Design review: a minibinder for a cupin domain protein

This site on a cupin domain protein from the Terrabacteria group poses a mixed chemical problem. Its strands and loops present aromatic and aliphatic side chains alongside charged and polar groups, so a binder must cover a greasy surface without stranding hydrogen-bonding partners. The binder is an 83-residue helical miniprotein that meets the site with its first and third helices. Every structure and every verdict on binding here comes from computation, not from experiment.

Target sequence: MLNVRSPEIQQDEGVTVELFASFLSGFGRKVYRVAEGKVFQIPAGRAHAHGNIDLLYPVSGEIWVAYTDAKGQVCKQRLEPGKAYTIPPNVPHQVEIRGGILETLFPTTVYTKTIPMRYLEGGFF

Starting binder: MTRKEQVLDQTRKLQRAGRELLGQAEDEGHKAELRRNLAELGRLERAAKAAKTNAELDRINASLGDIHIQIVYIWKREEARKQ

All substitutions are in the binder, and each variant is built on and compared with the incumbent, the best design up to that point.

Variant 1. K13E is predicted to impair binding. In helix 1, the lysine lies against target F27, whereas the glutamate turns toward target P107 and T109. Binder A17 also loses touch with target L24, and a new salt bridge from binder D9 to target K113 does not rescue the variant. Losing the lysine's hydrocarbon cover over F27 may be part of the cost.

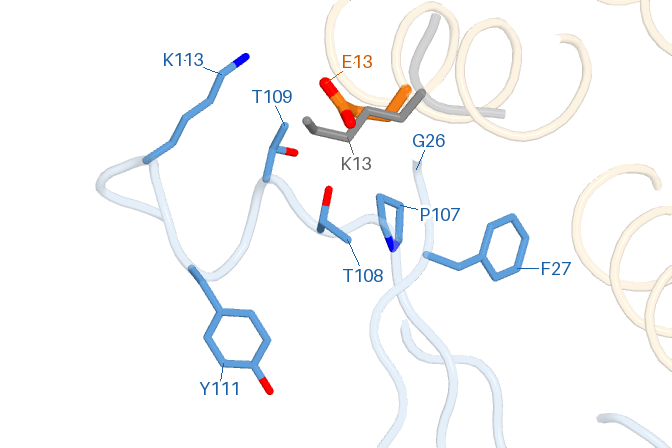
K13E near target F27, P107 and T109, with the old side chain gray, the new one orange and target residues blue. These views use one predicted model apiece and draw its polar contacts as dashes; the text follows the consensus of the predictions, so the two can differ.

Variant 2. G65S is predicted to improve binding. The glycine in helix 3 only grazes target I53 and T86, while serine rests against T86, and binder N61 gains contact with I53. A small side chain plausibly fills a gap here, and serine is also generally easier to hold in a helix than glycine. G65S is carried forward.

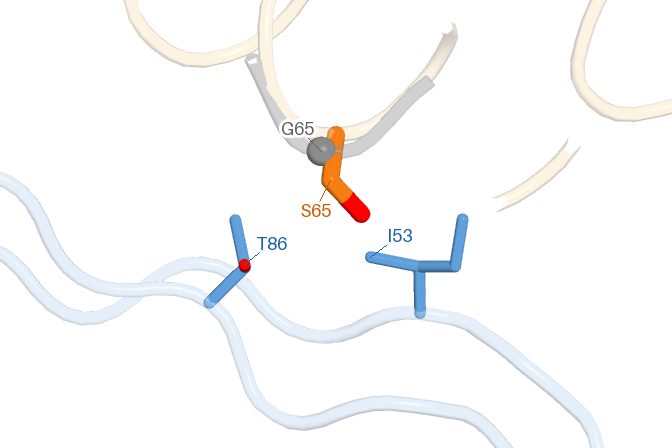
G65S with target I53 and T86.

Variant 3. With V72Y, the design is predicted to bind more tightly. Valine in helix 3 reaches only target L55. Tyrosine keeps that contact, extends to Y57, A84, E103 and L105, and hydrogen-bonds to E103. Its ring and hydroxyl appear well matched to a hydrophobic patch with an acid at its edge. Among other shifts, binder Q6 and Q10 gain hydrogen bonds to target N90 and the I53 backbone, respectively. V72Y joins G65S in the incumbent.

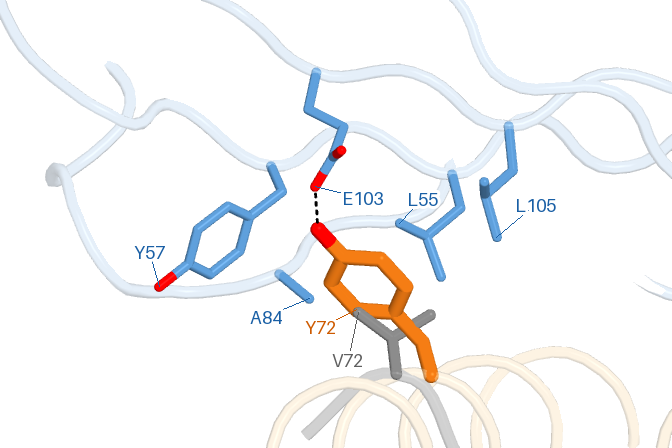
V72Y among target L55, Y57, A84, E103 and L105.

Variant 4. K13D is predicted to weaken binding. Aspartate still touches target F27, though binder M1 slips away from target T114. Since both acids fare worse than lysine, simply touching F27 is not enough. The position may prefer a positive charge or a longer hydrocarbon stem, and these variants do not separate the two.

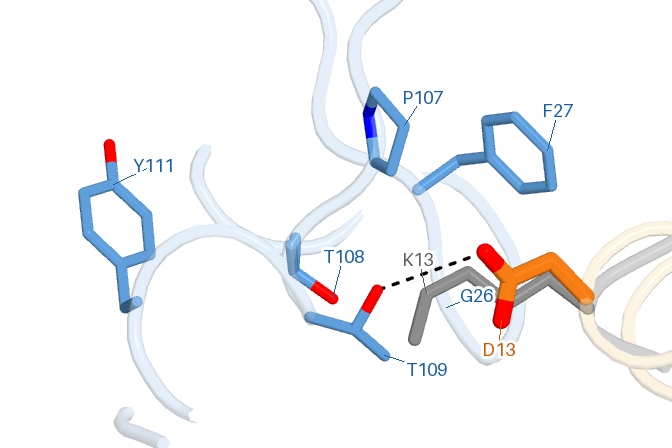
K13D beside target F27, P107 and T109.

Variant 5. S65H is predicted to impair binding severely. Histidine touches more of the target than serine does, adding I53 and P88 and a hydrogen bond to T86. However, binder Q10 loses its hydrogen bond to the target I53 backbone. The ring may be too bulky for this spot, gaining local contacts while disturbing how the helices sit.

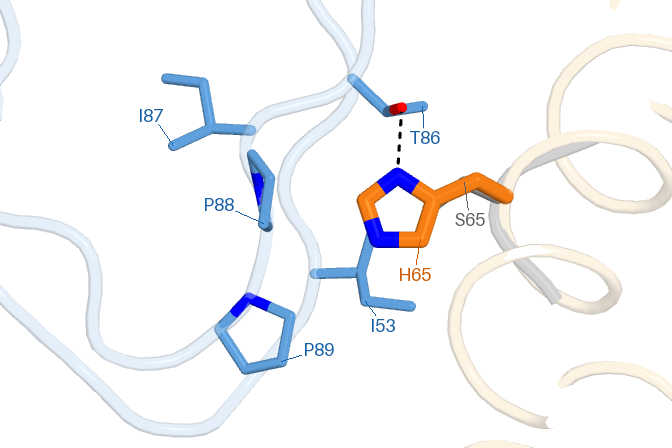
S65H with target I53, T86 and P88.

Variant 6. The E20K design is predicted to bind more weakly. Glutamate in helix 1 lies against target L24 and hydrogen-bonds to both the backbone and side chain of S25. Lysine keeps only the L24 contact. Farther off, binder Q6 and Q10 lose their hydrogen bonds and binder Y72 leaves target A84, so the cost cannot be assigned to S25 alone.

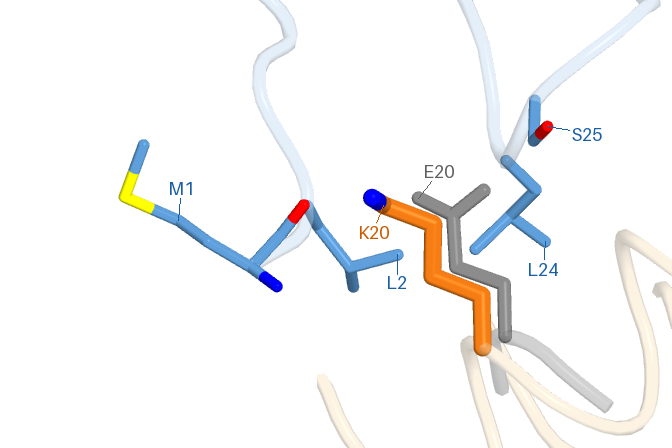
E20K next to target L24 and S25.

Variant 7. K76Q leaves predicted binding essentially unchanged. Glutamine keeps the lysine's contact with target Y57 but gives up the salt bridge to E103. That charge pair in helix 3 seems dispensable, perhaps because binder Y72 already offers E103 a partner. The incumbent keeps lysine.

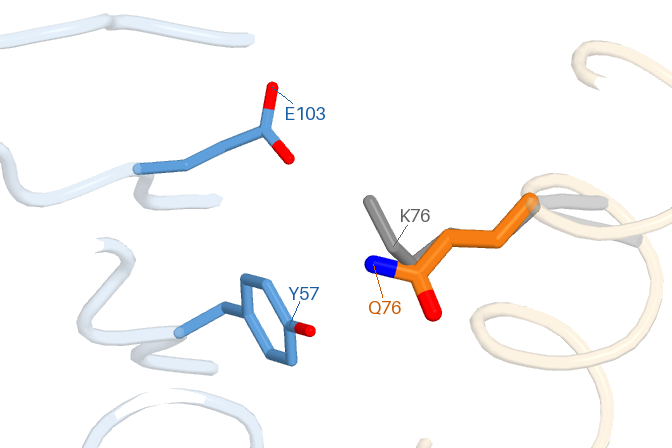
K76Q with target Y57 and E103.

Variant 8. Q6N is predicted to impair binding. Glutamine in helix 1 sits against target G51 and hydrogen-bonds to N90, whereas asparagine bonds to the G51 backbone instead. The amide is the same but the side chain is one carbon shorter, which suggests that reach matters between these target loops.

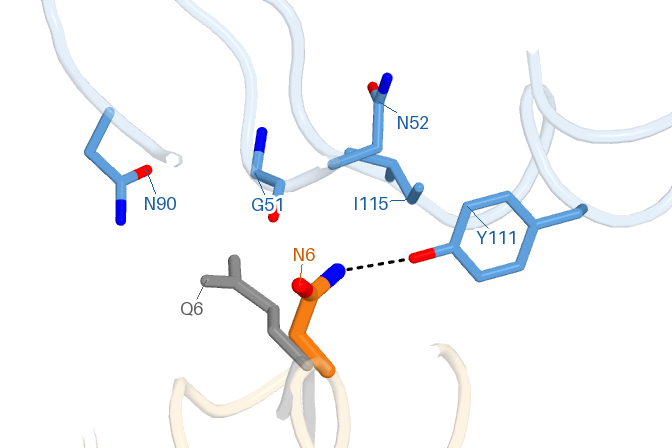
Q6N near target G51, N52 and N90.

Variant 9. For S65N, predicted binding is far weaker. Asparagine contacts target T86 just as serine does, yet the hydrogen bond from binder Q10 to the target I53 backbone disappears, as it does with histidine. Both larger residues thus point to a tight size limit, although the contacts alone do not account for so large a drop.

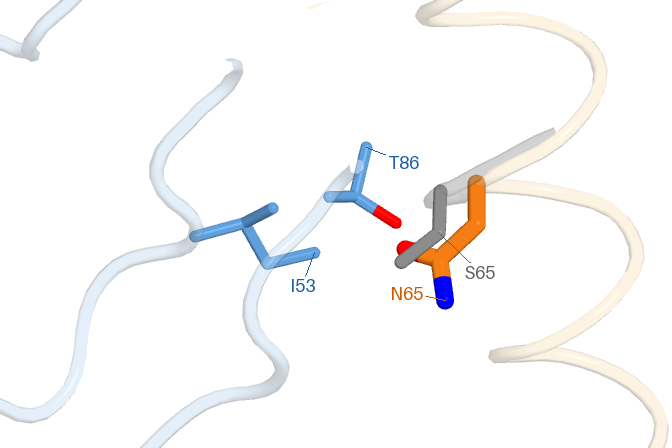
S65N with target I53 and T86.

Variant 10. W75Y makes no clear difference to predicted binding. Tryptophan in helix 3 lies on target F23 and R29, while tyrosine keeps F23 and trades R29 for L2. Binder Y72 picks up target F23 and a hydrogen bond to R29 but loses A84, and binder Q6 loses its bond to target N90. Gains and losses appear to balance, and tryptophan stays.

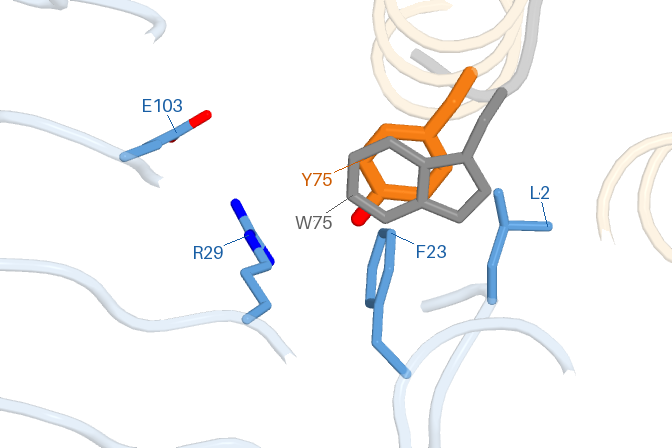
W75Y among target L2, F23 and R29.

Variant 11. H68Y is predicted to improve binding. Histidine in helix 3 already meets target F27, L55 and L105, and tyrosine adds I53. Nearby, binder Y72 gains target F23 and binder W75 gains target L24. The larger, less polar ring probably covers this hydrophobic cluster more fully. The incumbent becomes G65S/H68Y/V72Y.

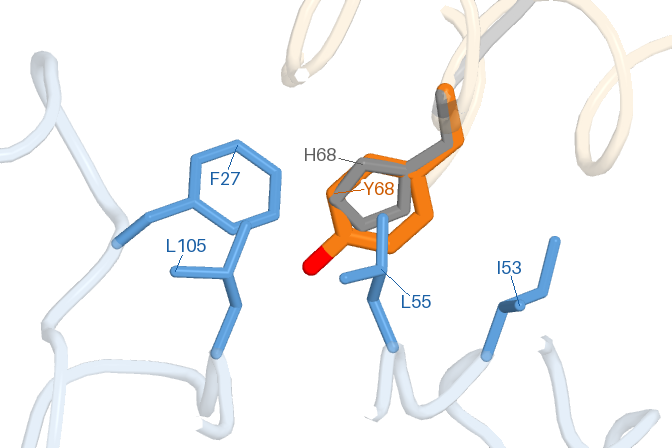
H68Y among target F27, I53, L55 and L105.

Variant 12. Y68D is predicted to bind far more weakly. The modelling no longer places the binder reliably, so the aspartate's contacts cannot be read. The likely cause is that it removes the ring covering target F27, I53, L55 and L105 and puts a charge where nothing would compensate for its burial.

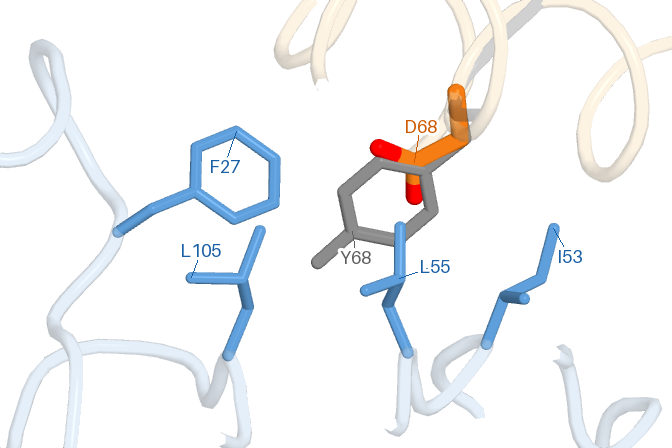
Y68D laid onto the earlier design's pose, with target F27, I53, L55 and L105.

Variant 13. Predicted binding holds steady with R16T. Arginine in helix 1 rests against target S25, which the shorter threonine only brushes. This contact seems to contribute little, and the incumbent stands.

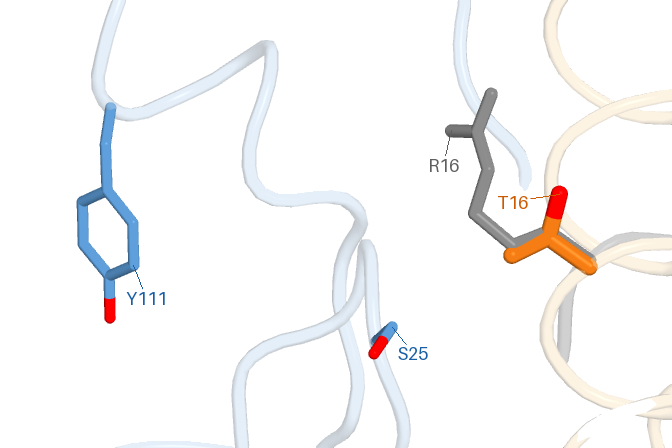
R16T near target S25 and Y111.

Variant 14. R3K has no appreciable effect on predicted binding. Arginine near the start of helix 1 hardly reaches target N90, and lysine makes no lasting contact. The swap preserves charge at a peripheral position and is not carried forward.

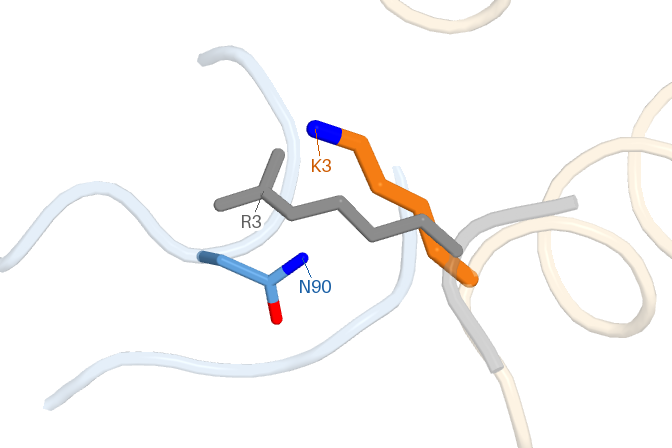
R3K with target N90.

Variant 15. E20R is predicted to bind about as well as the incumbent. Like lysine, arginine keeps target L24 and loses the hydrogen bonds to S25, so neither those bonds nor a negative charge appears essential. Here binder Q6 and Q10 keep their bonds, which may explain the difference from E20K, though the two variants are built on different incumbents. Glutamate stays.

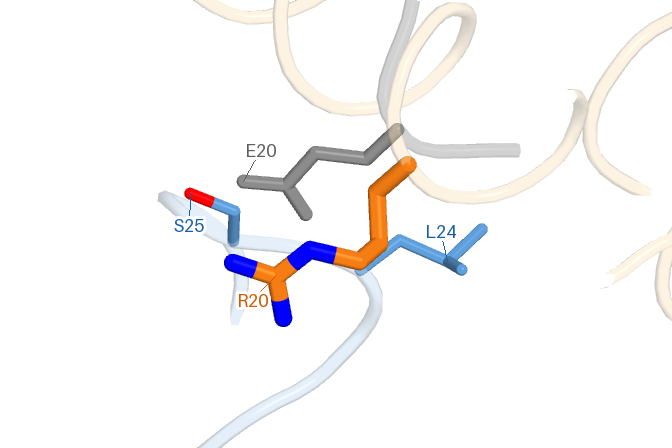
E20R next to target L24 and S25.

Variant 16. M1A is neutral for predicted binding. Methionine at the binder's nonhelical tip lies against target T114 and I115, while alanine only skims T114 and P116. Packing at this probably mobile end seems to add little, and the substitution is not kept.

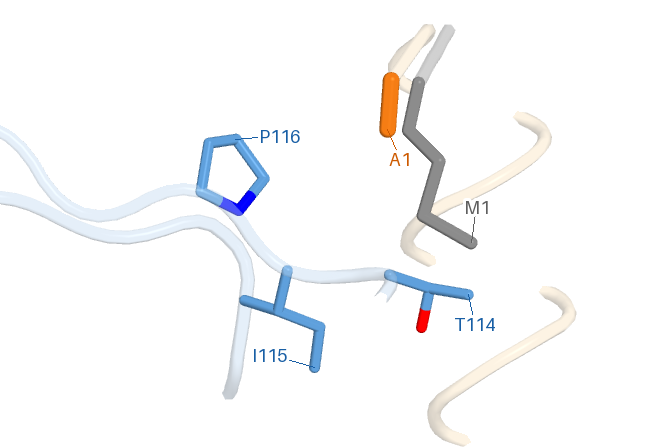
M1A near target T114, I115 and P116.

The best design overall is G65S/H68Y/V72Y, from variant 11. It has a confidently modelled interface and is predicted to bind far more tightly than the starting binder.

Final binder: MTRKEQVLDQTRKLQRAGRELLGQAEDEGHKAELRRNLAELGRLERAAKAAKTNAELDRINASLSDIYIQIYYIWKREEARKQ

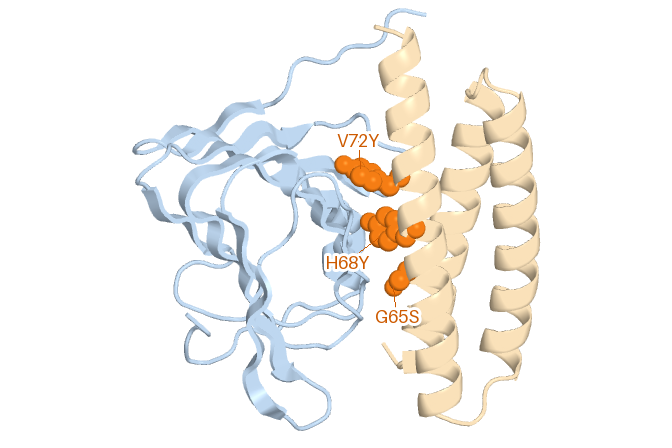
The whole final complex, with the target pale blue, the binder pale orange and the side chains changed by G65S/H68Y/V72Y as orange spheres.

The predictions favor an aromatic core on helix 3. Tyrosine at binder position 68 covers target F27, I53, L55 and L105, and tyrosine at 72 extends that cover while hydrogen-bonding to target E103. Position 65, facing target T86, needs a very small side chain, with serine the best tried. Either tryptophan or tyrosine serves at 75. Binder I69 and Y73, both against target A84, also belong to this face but remain untested.

On helix 1, the predictions favor glutamine at 6, lysine at 13 and an intact hydrogen bond from Q10 to the target I53 backbone. Binder positions 1, 3, 16 and 76 tolerate the substitutions tried, and 20 accepts arginine but fares worse with lysine. The changes to avoid are an acid at 13 or 68, a shorter amide at 6, and added bulk at 65, even when that bulk brings new contacts.